# Editing a nanobody against the IS66 accessory protein TnpB

Target, IS66 family insertion sequence element accessory protein TnpB: MEPWIMLFNSFSGLHVYLYRQPTDMRKSFEGLSGIVSSALDANPLSGDVFVFLNKRRDRIKLMLWDRDGFWIFYKRLEKGTFQLPAIDSSMDAVELSYDMLWLMIAGIDSNFIKRRPRYVLKNGTTC

Starting nanobody (numbered sequentially, as is the target): QVQLVESGGGLVQPGRSLRLSCAASGYTFSSFGMAWYRQAPGKQRELVASIGRNKPPKYADSVKGRFTISRDNGKNTVYLQMNSLKPEDTAVYYCNVKGFDYWGQGTQVTVSS

Predicted structure:
């Protein structure tokens, strides 16, 4: 089983937050958790996924606290860039849906995708 | 899903007090800062007060000394105590998860004779 498939399935029940400011990818555990705690005034130990991109948008880090430690998942594109979703907000962080995160990682331009209607159950709380 | 529900707004006379509440759910409340914003008709939304996870409260200059923000992590609730209300405090007040794009529906505060 591919490790990254299992990883992304684990994210489907978590809040995923994109930090919108360019981030220096030399930052690791202390630097990235420092952004979460000081710039976002949030708890880096919350168990949520925090996503960071560099200025060129060819490097991405995803960080989360998992029971007794941090995970950082780091990907460098050898060609191309990650496409930021079109977001009408002035806030420093925005929540990404699991679908939007997948599209961004897969290199699919979410700005040109039209979501088709689907039936939604009345008590469908999605985690 | 994140939900923020404001309450406590109303019509009051100048010089009186109101206490706004914002009940939060759908996320770990204690892990984030909270803020109150307000928006008067025809004006841009402005920060009124914020309170950090571990940082002291901050206030807009126009409300310092009159408004107090507080939080109760046991009740997942943030409060705005508004004393010495003035007509210029008339606005829709919004609860916000500080720094994030999560907003309540707002509660109307009207200060008028």

All structures and binding effects described here were computed, not measured.

## CDR3 and CDR2 near target Ser89 and Asp41

The first trial made the edit Asp101Ala in the nanobody's CDR3, and the model said it weakened the interface. Asp101 had rested against target Ser89, whereas the alanine variant could not be placed reliably on the target. A methyl group may have been too small to maintain that contact. The starting design remained the parent sequence, the best so far and the basis for the next edit.

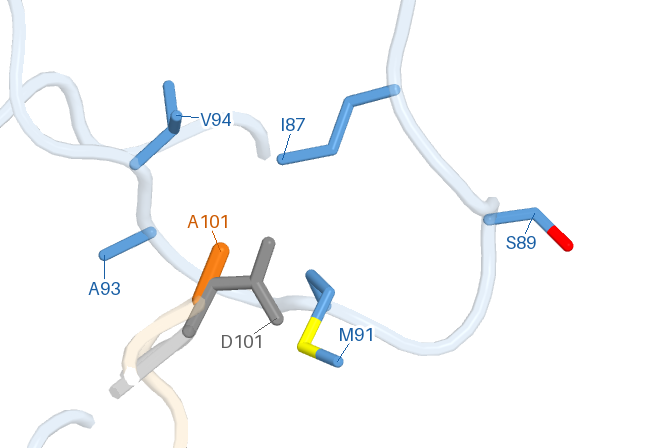
Asp101Ala near target Ser89, Met91 and Ala93, with the old side chain gray, the new one orange and target residues blue. Only one of the repeated predictions is pictured each time, with dashes for its possible hydrogen bonds; only those that persist from model to model count as bonds in the text.

The second trial combined Lys55Arg and Lys58Glu in CDR2 with Lys98Ser in CDR3, and predicted binding was judged about equal to that of the parent sequence. Position 55 traded a hydrogen bond to the backbone of target Ser38 for a salt bridge with target Asp41. Position 98 gave up its own salt bridge to that aspartate and only grazed target Leu40, while position 58 made no lasting contact either way. Nanobody Ser31 also lost some contact with target Asn43. Gains and losses may have cancelled, and none of the edits was kept.

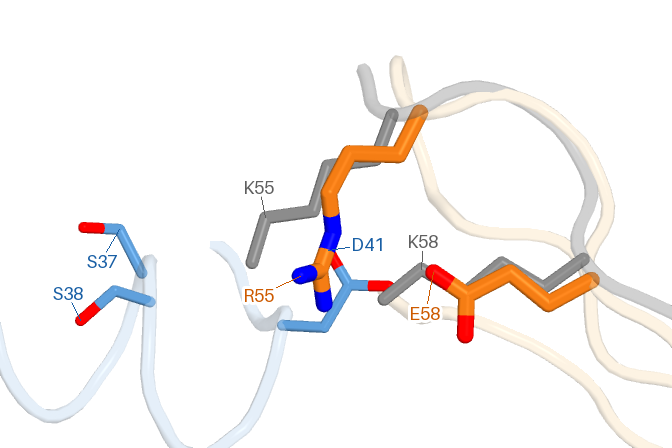
Lys55Arg and Lys58Glu, with target Ser37, Ser38 and Asp41.

With Lys98Phe alone, predicted binding improved. The salt bridge to target Asp41 gave way to a ring lying against the same residue. Exposed ion pairs often contribute little because water competes for both charges, which may explain why this one was dispensable. The variant became the parent sequence.

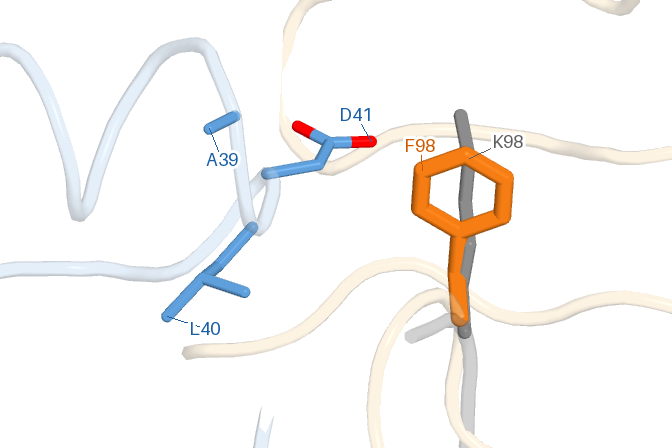
Lys98Phe beside target Ala39, Leu40 and Asp41.

When Ile51Leu in CDR2 and Asp101Tyr went in together, the parent sequence was predicted to be much the better binder. Ile51 had only brushed target Asp41. In this parent, Asp101 hydrogen-bonded to target Ser89, lay against target Met91 and paired its backbone with that of target Ala93. The variant had no dependable binding pose, so the effects of the two edits could not be separated. Both were dropped.

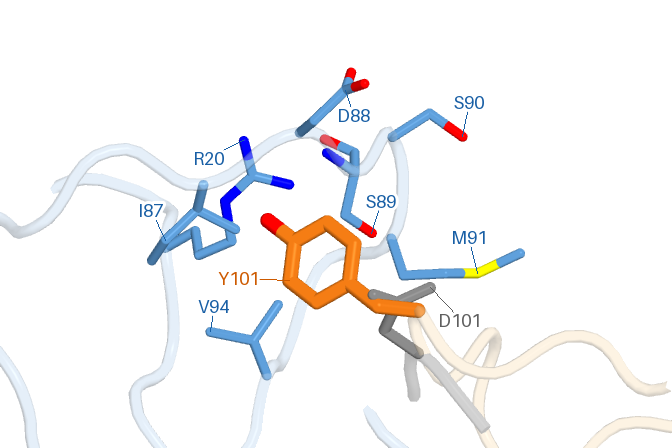
Asp101Tyr laid onto the earlier design's pose, near target Ile87, Ser89, Met91 and Val94.

Lys55Arg was then tried alone, and the model said it left the interface about as strong as before. Arginine preserved the hydrogen bond to the backbone of target Ser38, although it lost lysine's contact with target Asp41. Either long, basic side chain apparently served here, and the lysine stayed.

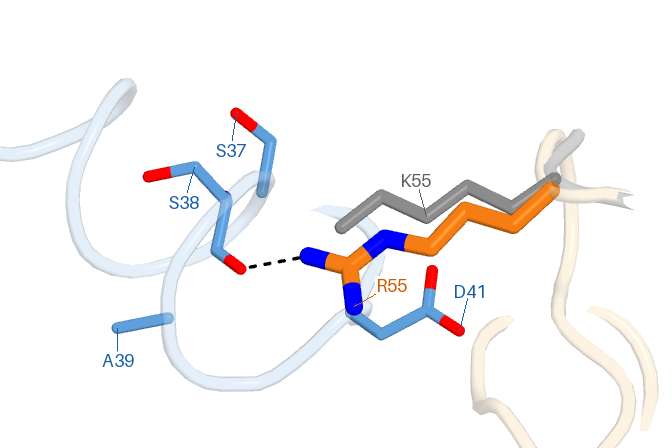
Lys55Arg beside target Ser38 and Asp41.

## Around target Tyr17, Ala42 and Asp92

The variant carrying Arg53Pro in CDR2 and Phe100Asn in CDR3 was judged far worse in predicted binding. Arg53 had hydrogen-bonded to the backbone of target Ala42 and leaned on target Asn43. Phe100 had sat among target Tyr17, Leu40, Ala42 and Ala93, a largely nonpolar patch. No convincing complex emerged. Proline cannot donate a hydrogen bond and asparagine is small and polar, so either could have been responsible. Neither was retained.

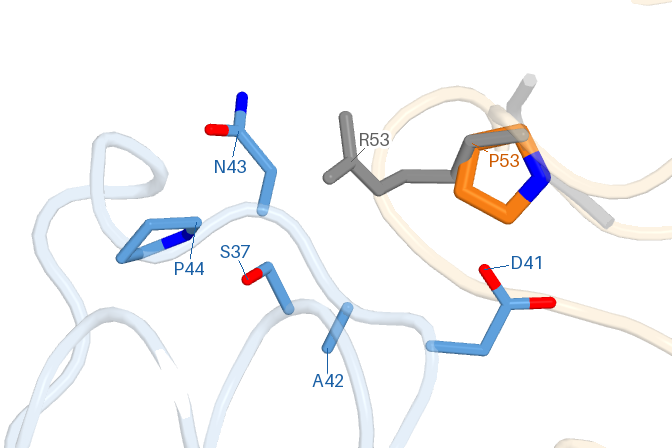
Arg53Pro laid onto the earlier design's pose, near target Asp41, Ala42 and Asn43.

With Gly99Glu and Tyr102Trp, both in CDR3, predicted binding deteriorated sharply. Gly99 had formed backbone hydrogen bonds with target Asp92 and Ala93, while Tyr102 had touched target Tyr17 and hydrogen-bonded to target Glu95. The variant's position on the target was uncertain. Glutamate may have been repelled by target Asp92, though the bulkier tryptophan could also have interfered. The pair was discarded.

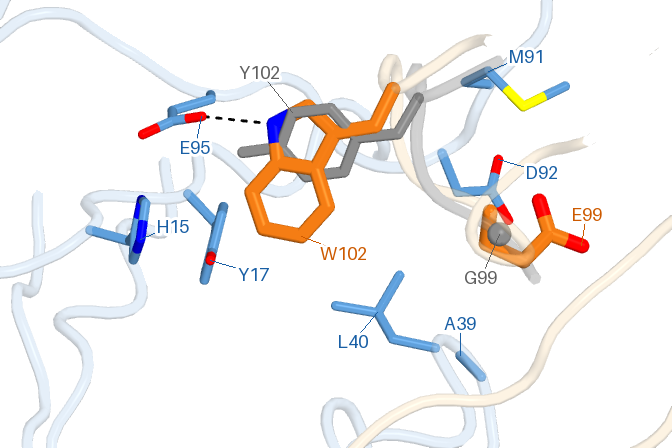
Gly99Glu and Tyr102Trp, with target Tyr17, Asp92 and Glu95.

Once Phe32Pro in CDR1 and Asp101Glu were introduced, the parent sequence was expected to bind far better than the variant. Phe32 had covered target Tyr17 and Ala42, and Asp101 had engaged target Ser89, Met91 and Ala93. Again the model found no reliable pose. Proline removed an aromatic ring and may have distorted CDR1, while glutamate lengthened the reach of the acid. The parent sequence stood.

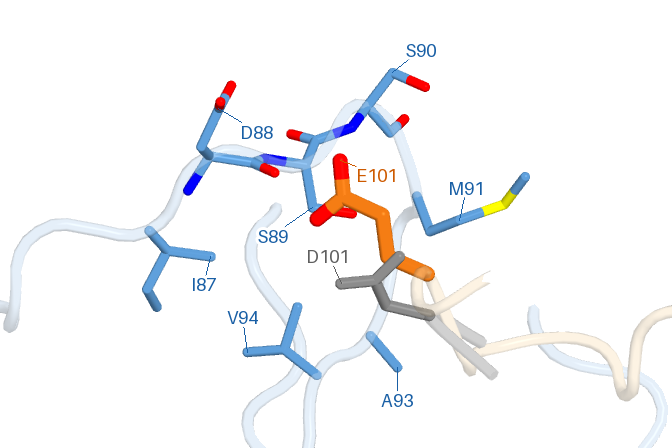
Asp101Glu laid onto the earlier design's pose, near target Ser89, Met91 and Ala93.

For Lys58Glu together with Gly99Lys, the model said the interface was greatly strengthened. Position 58 still had no persistent target contact. Lys99 preserved glycine's backbone bonds to target Asp92 and Ala93, lay against target Leu40 and Asp92, and formed a salt bridge with the latter. Lysine plausibly suited this site because its hydrocarbon stem could cover the leucine while its charged tip met the aspartate. That made it the likelier contributor, although it was not tested alone. Both edits entered the parent sequence.

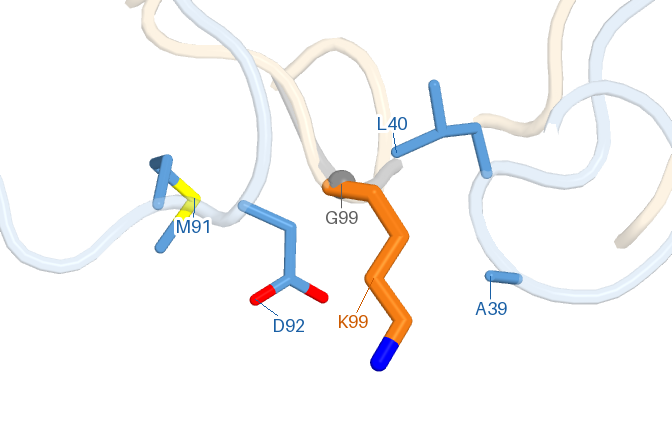
Gly99Lys beside target Leu40 and Asp92.

## The CDR3 aromatics and their neighbors

The Phe100Tyr variant was judged far worse than the parent sequence in predicted binding. Tyrosine touched the same target residues, Tyr17, Leu40, Ala42 and Ala93, so the contacts did not explain the loss. Perhaps the snug, nonpolar site offered neither room nor a partner for the added hydroxyl. Phenylalanine stayed.

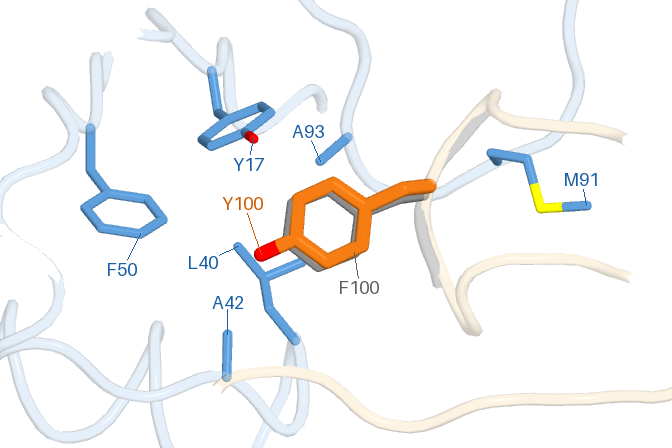
Phe100Tyr among target Tyr17, Leu40, Ala42 and Ala93.

With Gly52Ala in CDR2, Phe98Val and Phe100Trp, computed binding fell steeply. Gly52 had made only glancing contact with target Asp41, as had Phe98, by this stage, with target Leu40 and Asp41. The variant could not be positioned with confidence. Tryptophan may have been too large for the site Phe100 filled, but the other edits could have contributed. All were dropped.

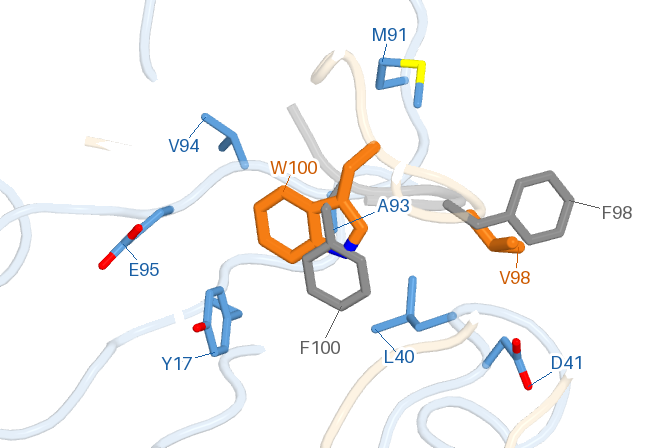
Phe100Trp and Phe98Val, with target Tyr17, Leu40, Asp41 and Ala93.

When Phe98Glu, Phe100Leu and Asp101Glu were combined, the parent sequence was predicted to be the better binder by a wide margin. Glu98 placed a negative charge close to target Asp41. Leu100 reached target Tyr17 and Ala93 but no longer Leu40 or Ala42. Glu101 kept the hydrogen bond to target Ser89, yet lost contact with target Val94 and the backbone pairing with target Ala93. Repulsion, an underfilled site and looser pairing could each have mattered, and the variant was set aside.

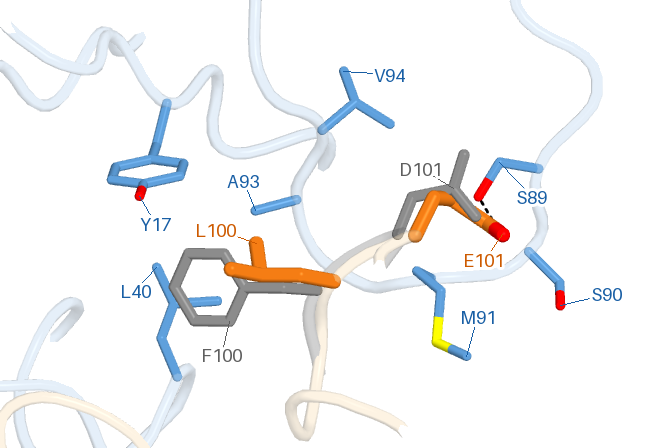
Phe100Leu and Asp101Glu, with target Tyr17, Leu40, Ser89 and Ala93.

The next trial combined Phe98Tyr, Asp101Tyr and Tyr102Leu, which the model said strengthened the interface. Tyr101 gave up the hydrogen bond to target Ser89 but kept the backbone pairing with target Ala93, and its ring spread across target Ile87, Ser89, Met91 and Val94. Tyr98 only skimmed target Leu40. Leu102 lost the hydrogen bond to target Glu95 and scarcely reached it or target Tyr17, and nanobody Lys99 lost its packing against target Asp92 while keeping the salt bridge.

Broader nonpolar contact at position 101 may have outweighed these losses, though no edit was isolated. Asp101Tyr had fared poorly alongside Ile51Leu in an earlier parent, a reminder that a combination's result need not apply to each member. All three edits were carried forward.

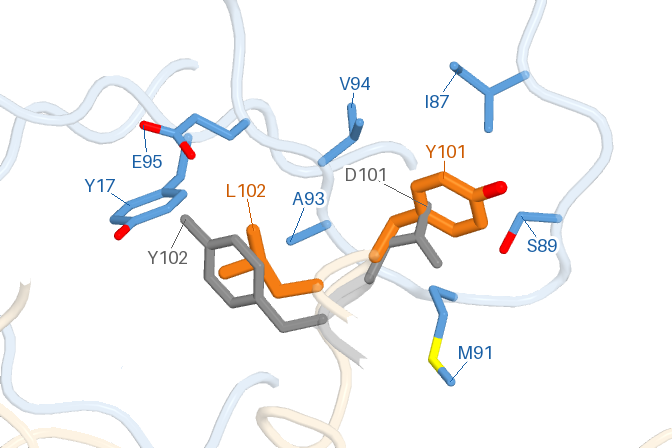
Asp101Tyr and Tyr102Leu, with target Tyr17, Ile87, Met91, Val94 and Glu95.

## CDR1 near target Asn43 and His15

A variant with Ser31Gly in CDR1, Ile51Gly and Phe100Ile was judged far worse in predicted binding. Ser31 had paired its backbone with that of target Asn43, Ile51 had been marginal to the interface, and Phe100 had occupied its nonpolar site. No trustworthy pose remained. The glycines may have loosened the loops, and branched isoleucine may have been a poor substitute for a flat ring. The parent sequence was unchanged.

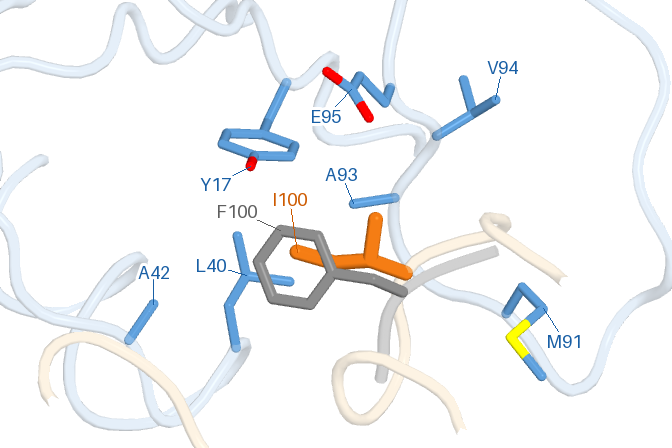
Phe100Ile among target Tyr17, Leu40, Ala42 and Ala93.

With Gly26Asp in CDR1, predicted binding declined. Glycine's backbone hydrogen bond to target His15 dwindled to a faint contact. Elsewhere, nanobody Gln1 and Val2 gained contacts with target Glu95, as did nanobody Arg53 with target Asp41, without making up the difference. The bond to His15 may have depended on a backbone shape that glycine adopts more easily. Gly26 was retained.

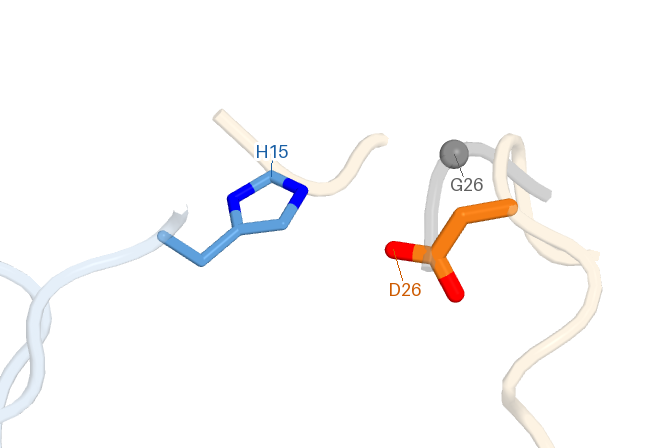
Gly26Asp beside target His15.

When Ser31Leu and Lys99Thr went in, the parent sequence was expected to be much the stronger binder. Ser31 had provided the backbone link to target Asn43, and Lys99 had joined target Leu40, Asp92 and Ala93. The model could not settle on a pose. Short, neutral threonine could not reproduce the salt bridge to target Asp92, though the bulkier leucine may also have disturbed CDR1. Neither edit was kept.

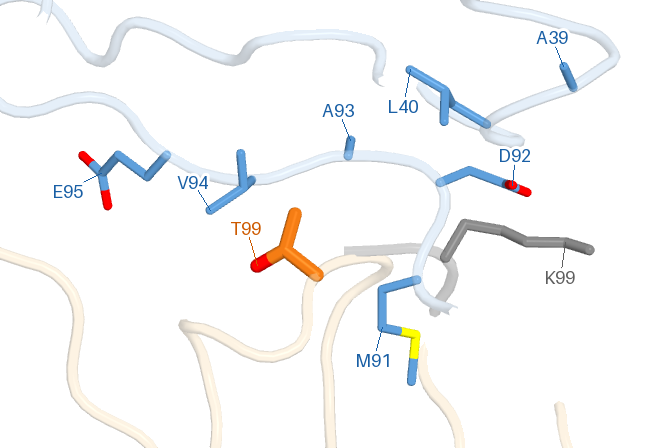
Lys99Thr laid onto the earlier design's pose, near target Leu40, Asp92 and Ala93.

## The interface as a whole

The best design carried Lys58Glu, Lys98Tyr, Gly99Lys, Asp101Tyr and Tyr102Leu. It was predicted to bind far better than the starting nanobody, with a confidently modelled interface.

Final sequence: QVQLVESGGGLVQPGRSLRLSCAASGYTFSSFGMAWYRQAPGKQRELVASIGRNKPPEYADSVKGRFTISRDNGKNTVYLQMNSLKPEDTAVYYCNVYKFYLWGQGTQVTVSS

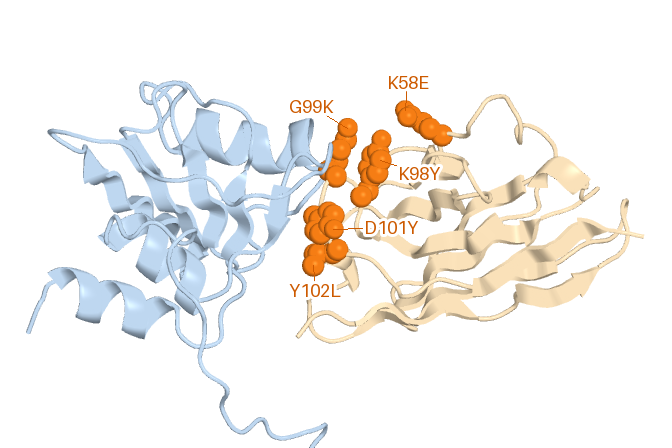
The final complex, with the target pale blue, the nanobody pale orange and side chains that differ from the start as orange spheres.

The predictions favored an interface carried by CDR3 positions 99 to 101, with their backbone paired to target Asp92 and Ala93. At 99, they favored a long, positive side chain reaching over target Leu40 to Asp92. At 100, they favored phenylalanine against target Tyr17, Leu40, Ala42 and Ala93. Every variant that replaced it was predicted to bind far worse, although only tyrosine was tried alone. At 101, the best design placed an aromatic ring across target Ile87, Met91 and Val94.

Around this core, the modelled complex retained Gly26 against target His15, backbone bonds from Ser31 and Gly33 to target Asn43 and Asp41, and packing of Phe32 and Arg53 on target Ala42. Framework Tyr37 and Trp103 flanked target Met91. Position 98 favored an aromatic over lysine, position 55 accepted lysine or arginine, and position 102 could do without its hydrogen bond.

The predictions argued against alanine at 101, aspartate at 26 and even an added hydroxyl at 100. Less directly, since these edits came in combinations, they discouraged prolines at 32 and 53 and acidic side chains at 98 and 99, next to the target's Asp41 and Asp92.